Editing a nanobody against a ribonuclease P protein

Target, a ribonuclease P protein component from the Terrabacteria group: MKKEYRVRKHREFDRIIHAGAKVKTPHYTIYVEKAEGQPHARIGLAVSKKNGNAVTRVRIKRQVRAMVSRHFDGKPRLNLIIVIRPSFSPSQKQGNEEELAKALAQIKDTAIE

Starting nanobody: QVQLVESGGGLVQAGGSLRLSCAASGRTFSNLAMGWFRQAPGKERESVAAISWIGGRTHYADSVKGRFTISRDNSKNTVYLQMNSLKPEDTAVYYCAASQQVSWGSESYYDYWGQGTQVTVSS

Modelled complex:
């Protein structure tokens, strides 16, 4: 995922998690807001330290980024934060992807103006 | 954090119309899904209409479809319920509610509630 499509600042993470609309699933909580002044979506990931050590958390982020790239086209003007819950297991690849894809579809459907 | 105040209730004859308003104050209104609920005497509170956090999706109870319209104006931090072709069965206290979740329909999704406004439809 290109850097321009990432939410990077801690303040933006905090704002979106605090005030955004949300979708909660067994392994993810996704916060969303309408983005202003940008031509496309931006996406940030947060992985709990409870998911494992630094190597494990990097692996989880890589898996989820790949799934987001397959299931979210980045065209909607939205800011998303995907919080990966402690219950997430990277070994459950098909189930993780199906769950995320459904949540992203729900966000896109409810974000229609 | 979010306060909701309903207005526009009153007494109206069957077949008439009313427009309810719900003014929101506090946190960002544009990130909240909004709903209208109603409670008739001796009955459980029920969902009437809901509108998505951005405004493009709506849902209605079967008993009000085609007669009621929910809408929102984010510049005024207000959600509306236009009620047409009113029936005596629509008599209830109407509550405005708000949720941070993108889902709607279940009362349990709504975190913030107004005090309610009475609507009475006479024969």
């Amino acid at each position: 995922m290109k850097k321009e499509y990432r939410v990077r600042k801690h303040r933006e993470f905090d704002r979106i998690i605090h005030a955004g609309a949300k979708v909660k699933t067994p392994h993810y909580t996704i916060y969303v807001e309408k983005a202003e002044g940008q031509p496309h979506a931006r996406i940030g990931l947060a992985v709990s330290k409870k998911n494992g050590n630094a190597v494990t958390r990097v692996r989880i982020k890589r898996q989820v980024r790949a799934m987001v790239s397959r299931h979210f086209d980045g065209k909607p003007r939205l800011n998303l934060i995907i919080v990966i819950r402690p219950s997430f297991s990277p070994s459950q690849k098909q189930g993780n992807e199906e769950e995320l894809a459904k949540a992203l579809a729900q966000i896109k459907d409810t974000a229609i103006e | 954090q979010v306060q909701l105040v309903e207005s526009g209730g009153g007494l109206v004859q069957a077949g008439g119309s009313l427009r309810l308003s719900c003014a929101a104050s506090g946190r960002t209104f544009s990130n909240l899904a909004m709903g209208w609920f109603r409670q008739a005497p001796g009955k459980e509170r029920e969902s009437v209409a809901a509108i998505s956090w951005i405004g493009g999706r709506t849902h209605y109870a079967d008993s009000v479809k085609g007669r009621f319209t929910i809408s929102r104006d984010n510049s005024k931090n207000t959600v509306y319920l236009q009620m047409n072709s009113l029936k005596p069965e629509d008599t209830a206290v109407y509550y405005c509610a708000a949720s941070q979740q993108v889902s709607w329909g279940s009362e349990s999704y709504y975190d913030y509630w107004g005090q309610g406004t009475q609507v009475t439809v006479s024969s």

The site combined a helix end (Ile16 to Ala19), Gly20, strand residues (Ala21 to Lys24, Tyr31 to Lys34 and Leu78), and the C-terminal helix and tail (Gln106 to Glu113). Every structure and outcome here was computed, with nothing measured. Numbering is sequential along each chain, not an antibody scheme. Edited residues are always the binder's, and the working design means the best one so far.

1. Changing serine 52 to valine in CDR2 scored below the starting design. The serine had only grazed the target's Thr110, yet with valine the complex could not be modelled reliably. A branched side chain may have crowded the loop, though so faint a contact explained little.

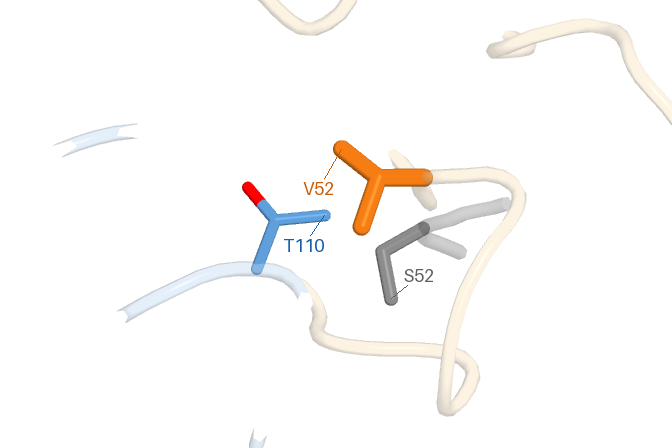
Serine 52 to valine beside the target's Thr110, with the old side chain in gray, the new one in orange and target residues in blue. Dashes in these pictures mark polar contacts in a single prediction; the text counts only contacts that most of the models share.

2. With tryptophan 104 to threonine in CDR3, the candidate outperformed the start in silico and became the working design. The tryptophan had rested against the target's Thr110, whereas threonine found no lasting partner. Binder Asn31 gained contact with the target's Ala21, but binder Trp53, Gln100 and Gln101 each lost an interaction. The contacts did not account for the gain.

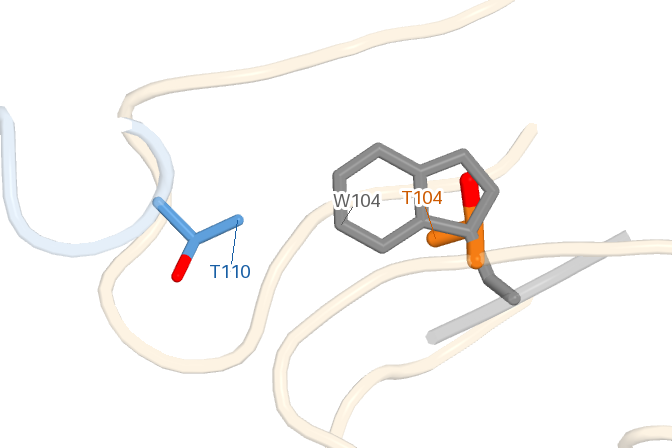
Tryptophan 104 to threonine, shown with the target's Thr110.

3. Glutamine 100 to arginine in CDR3 gave an expected stronger binder and was carried forward. Arginine preserved the main-chain hydrogen bond to the target's Lys22, leaned against that residue, and added hydrogen bonds to the backbone of Ile17, His18 and Gly20. Carbonyls are often left exposed where a helix ends, so a long, positively charged donor probably suited this spot.

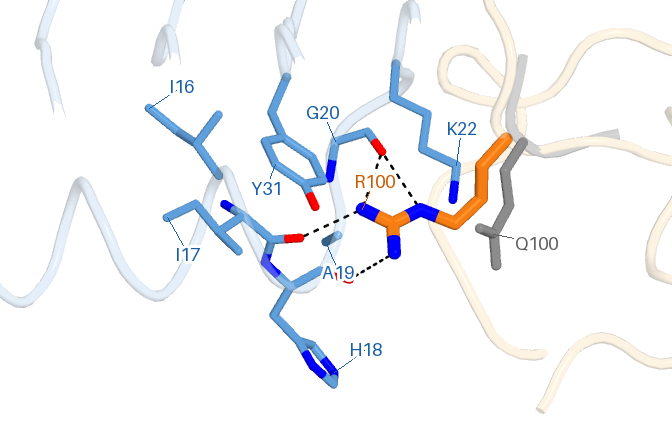
Glutamine 100 to arginine, with target residues including Ile17, His18, Gly20 and Lys22.

4. This candidate combined asparagine 31 to aspartate in CDR1 with isoleucine 54 to tyrosine and glycine 56 to leucine in CDR2. It scored far below the working design, with no dependable binding mode. Previously, Asn31 had hydrogen-bonded to the backbone of the target's Ala19, Ile54 had touched its Ala111 and Glu113, and Gly56 had bonded to its Ile112 backbone. No single edit could be blamed from this result.

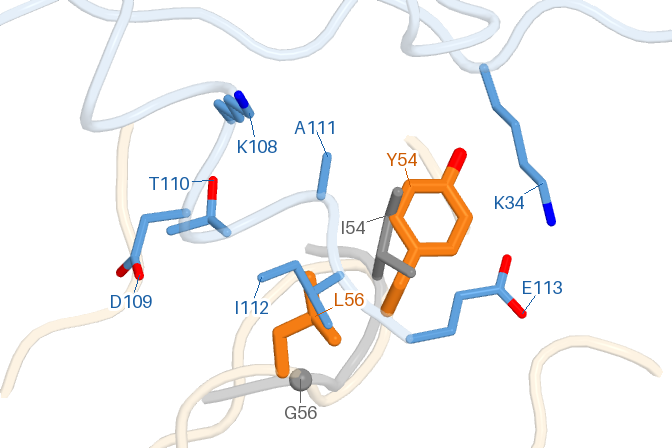
Isoleucine 54 to tyrosine and glycine 56 to leucine, overlaid on the earlier pose near the target's Lys34 and Thr110 to Glu113.

5. After valine 102 to serine in CDR3, the nanobody was expected to be a much weaker binder. Valine had nestled among the target's Ala21, Lys22, Val23, Gln106 and Thr110, with a main-chain hydrogen bond to Lys22. The serine version could not be placed with confidence. A smaller, polar side chain probably failed to fill this space between strand and helix.

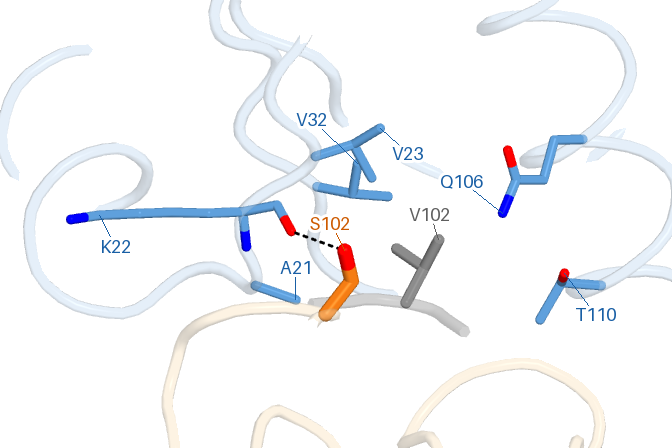
Valine 102 to serine among the target's Ala21, Lys22, Val23, Gln106 and Thr110.

6. Asparagine 31 to isoleucine underperformed badly in silico. Asparagine had lain against the target's Gly20 and Ala21 while hydrogen-bonding to the Ala19 backbone, and the isoleucine candidate had no trustworthy pose. A hydrocarbon side chain cannot donate a hydrogen bond, which may have been the problem.

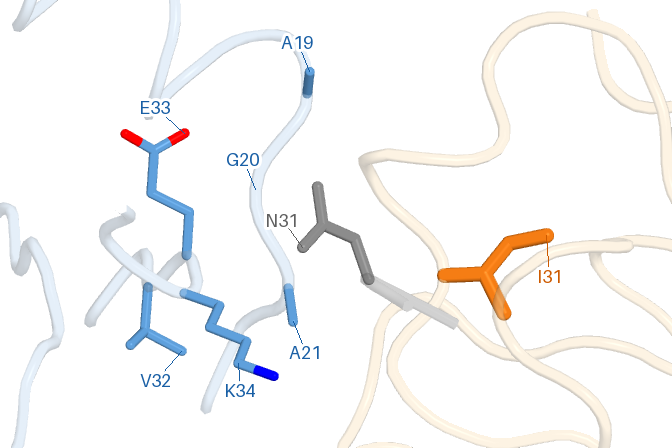
Asparagine 31 to isoleucine, overlaid on the earlier pose beside the target's Ala19, Gly20 and Ala21.

7. Isoleucine 54 to glycine scored above the working design and replaced it. Side-chain contact with the target's Ala111 and Glu113 gave way to a main-chain hydrogen bond with its Thr110. Binder Ser52 also bonded to the Thr110 backbone, and Gly56 switched its bond there from Ile112. Binder Trp53 traded the target's Leu78 for Lys34. Removing the side chain apparently let CDR2 settle around the helix end.

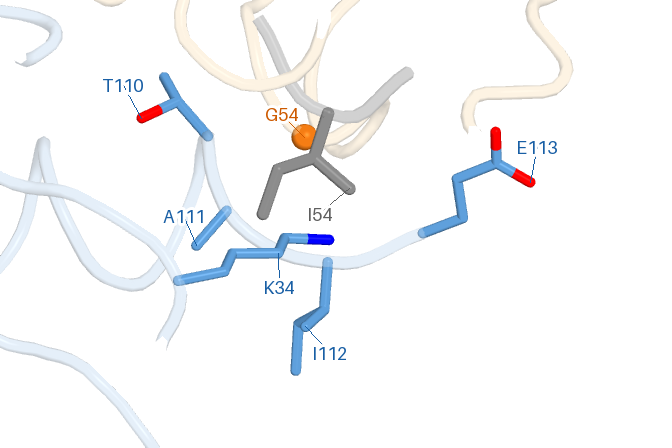
Isoleucine 54 to glycine near the target's Lys34, Thr110, Ala111 and Glu113.

8. Next came glycine 55 to tyrosine in CDR2, which scored far below the working design. The ring reached the target's Ala111, Ile112 and Glu113, but the glycine's main-chain bond to Thr110 disappeared, as did binder Ser52's hold on that residue. Extra contact with the tail seemed a poor exchange for those bonds.

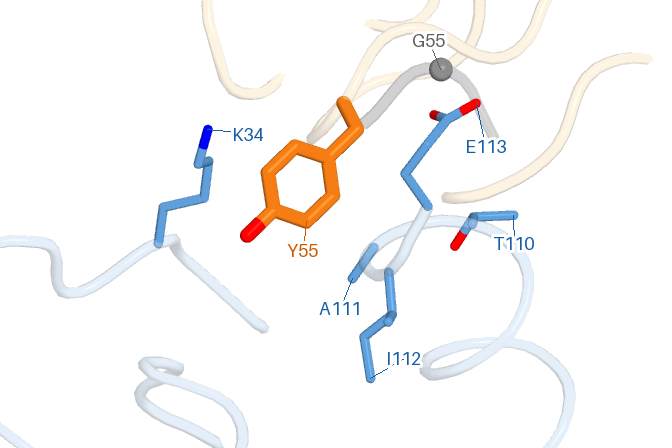
Glycine 55 to tyrosine alongside the target's Thr110 to Glu113.

9. On its own, asparagine 31 to aspartate was expected to make a much weaker binder. Asparagine had bonded to the target's Ala19 backbone and touched Gly20, while aspartate left the pose uncertain. Aspartate is nearly the same shape but, like isoleucine, lacks a side-chain donor. Both results suggested that the amide's hydrogen bond mattered.

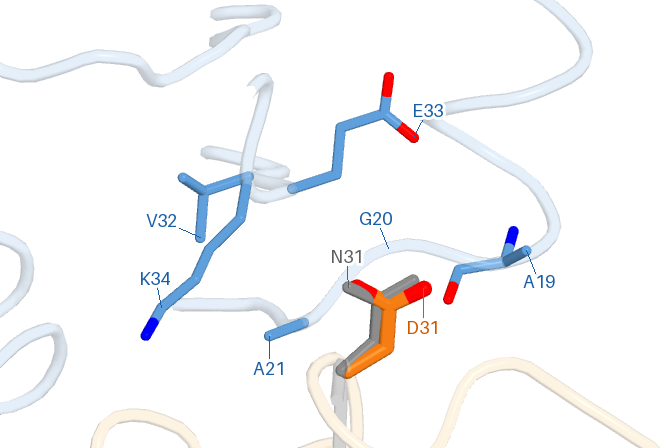
Asparagine 31 to aspartate, overlaid on the earlier pose by the target's Ala19, Gly20 and Ala21.

10. Serine 52 to leucine underperformed the working design by a wide margin in silico. Serine now sat against the target's Thr110 and bonded to its backbone, but leucine merely brushed it. Binder Trp53 and Gly54 lost their Thr110 hydrogen bonds too, despite new contacts with the target's Ile107 and Lys34, respectively. As with valine, a larger nonpolar group probably disturbed the loop's fit.

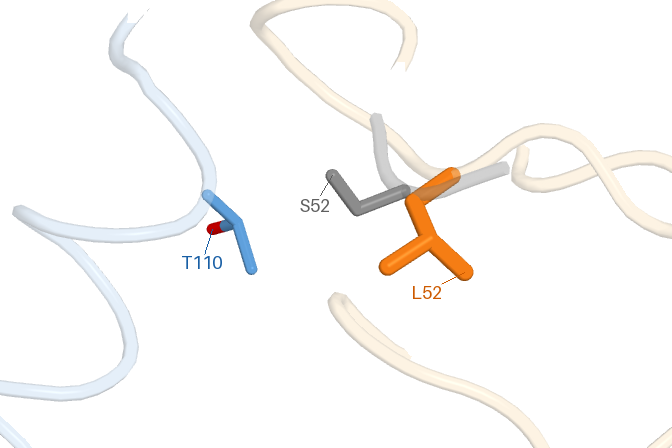
Serine 52 to leucine next to the target's Thr110.

11. Serine 103 to aspartate, glycine 105 to tryptophan and tyrosine 109 to glutamate, all in CDR3, together outperformed the working design in silico and were kept. Serine had skimmed the target's Gln106 and Thr110, and aspartate made firmer contact with Thr110. Binder positions 105 and 109 had no persistent target contact before or after. Binder Trp53 regained the target's Leu78, and Gln101 regained Lys22. Which edit helped remained unresolved.

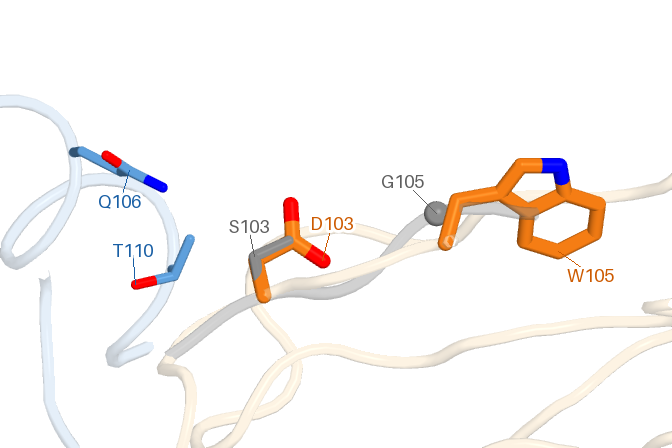
Serine 103 to aspartate and glycine 105 to tryptophan, with the target's Gln106 and Thr110.

12. A candidate carrying tryptophan 53 to serine and glycine 54 to glutamine in CDR2, plus glutamine 101 to aspartate in CDR3, scored far below the working design. Trp53 had spanned the target's Ala21, Val32 to Lys34, Leu78, Thr110 and Ala111, while Gly54 bonded to Thr110 and Gln101 touched Lys22. No convincing pose remained. Losing the broad indole ring was a plausible cause, but it was not tested alone.

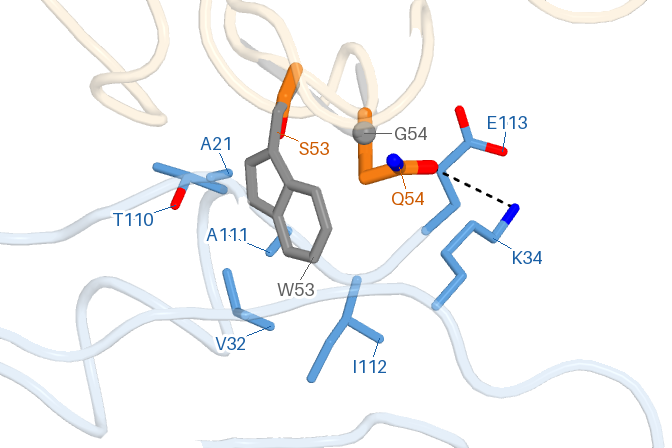
Tryptophan 53 to serine and glycine 54 to glutamine, with target residues including Ala21, Val32, Lys34 and Thr110.

13. Together, glycine 55 to serine, glycine 56 to tryptophan and arginine 57 to proline in CDR2 were expected to weaken binding greatly. Ser55 bonded to the backbone of the target's Ile112 and touched Glu113. However, Trp56 only grazed Ile112 where glycine had bonded to Thr110, and proline gave up the arginine's salt bridge to the target's Asp109. Binder Val102 also lost side-chain contacts. Any of the edits could have contributed.

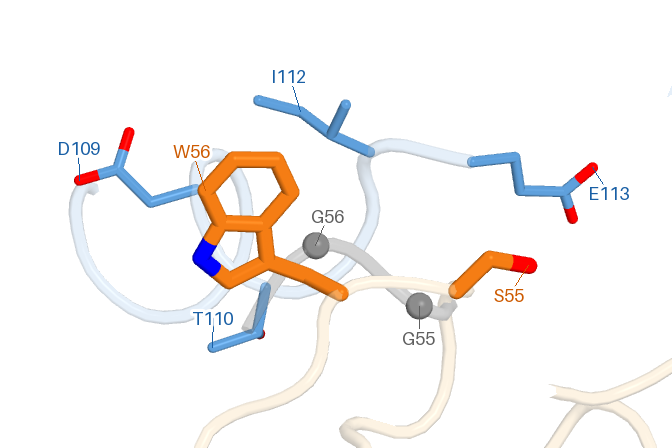
Glycine 56 to tryptophan and glycine 55 to serine near the target's Asp109, Thr110, Ile112 and Glu113.

14. The single edit glycine 56 to tyrosine underperformed in silico. The ring lay against the target's Ile112 and Glu113, and the main-chain bond to Thr110 was gone. As at position 55, bulk appeared to favor the tail at the expense of the helix end.

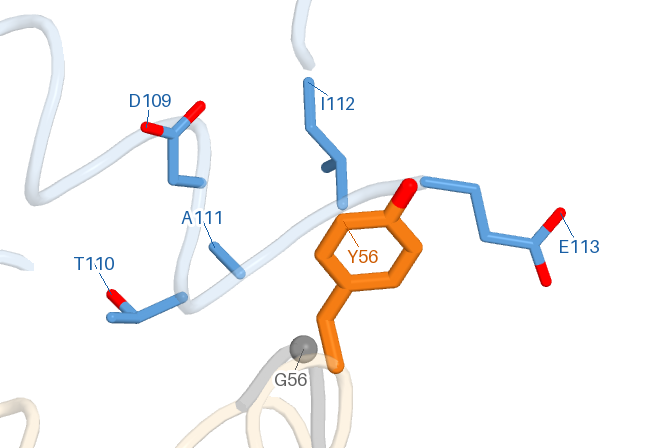
Glycine 56 to tyrosine beside the target's Asp109 to Glu113.

15. With serine 52 to lysine, glycine 56 to asparagine and arginine 100 to glycine, the candidate scored far below the working design and could not be positioned reliably. Ser52 and Gly56 had bonded to the target's Thr110, and Arg100 to the backbone around its His18. Both ends of the interface changed at once, so the effects could not be separated.

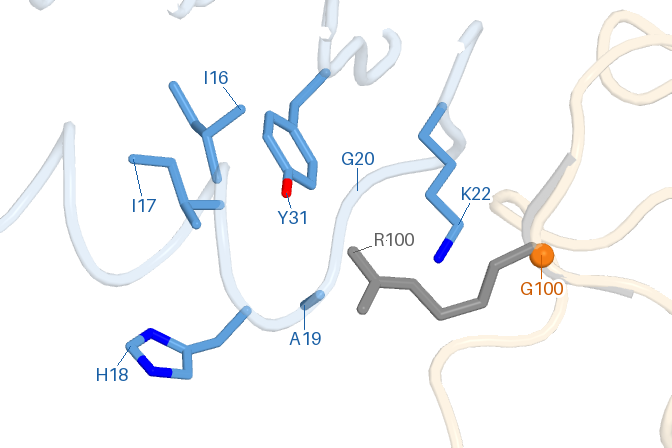
Arginine 100 to glycine, with target residues including Ile17, His18, Gly20 and Lys22.

16. Glycine 54 to phenylalanine produced an expected weaker binder. The ring touched the target's Lys34, Ala111 and Glu113, much as the original isoleucine had. The main-chain bond from position 54 to Thr110 vanished, and binder Gly56 again bonded to the target's Ile112. Bulk here seemed to restore the earlier, less favorable loop arrangement.

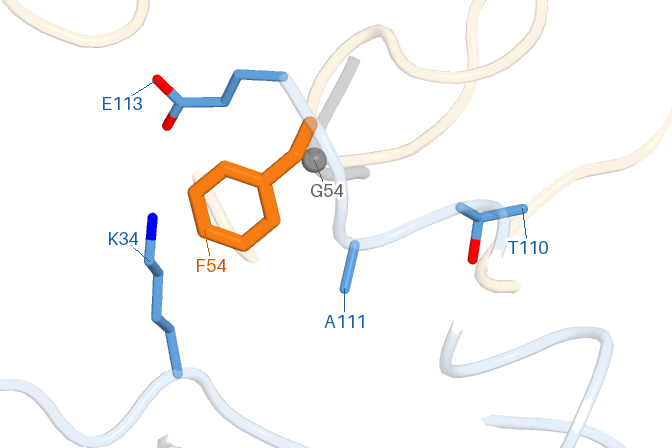
Glycine 54 to phenylalanine among the target's Lys34, Thr110, Ala111 and Glu113.

The best design overall was candidate 11, which scored far above the start and had a confidently predicted interface. It carried isoleucine 54 to glycine, glutamine 100 to arginine, serine 103 to aspartate, tryptophan 104 to threonine, glycine 105 to tryptophan and tyrosine 109 to glutamate.

Final sequence: QVQLVESGGGLVQAGGSLRLSCAASGRTFSNLAMGWFRQAPGKERESVAAISWGGGRTHYADSVKGRFTISRDNSKNTVYLQMNSLKPEDTAVYYCAASRQVDTWSESEYDYWGQGTQVTVSS

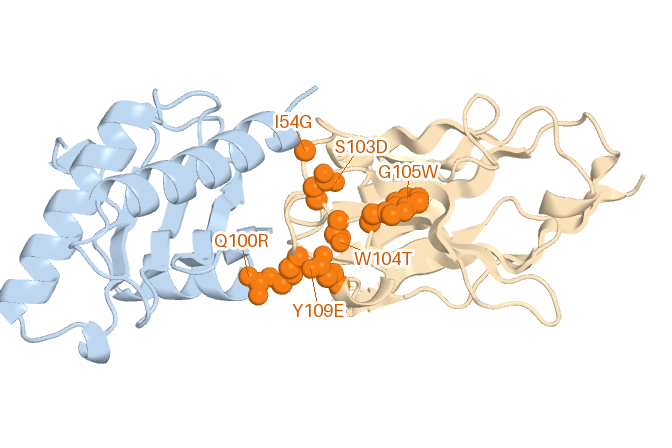
The whole final complex, with the target in pale blue, the binder in pale orange and side chains that differ from the start as orange spheres.

For this target, the predictions favored hydrogen bonds to exposed backbone at the helix ends. Around the target's Ile17 to Gly20, that meant donor side chains: asparagine at binder position 31 and arginine at 100. Around its Thr110, it meant a compact CDR2 with serine at 52 and glycines at 54 to 56. Between these regions, hydrophobic Val102 lay against the target's Ala21 to Val23. Binder Trp53 supplied broad aromatic contact and Arg57 a salt bridge to the target's Asp109, although neither was edited alone.

The predictions argued against isoleucine or aspartate at binder position 31, larger nonpolar residues at 52, and a small polar residue at 102. They also disfavored aromatic rings at 54 to 56, which gained contact with the target's tail but cost hydrogen bonds to Thr110.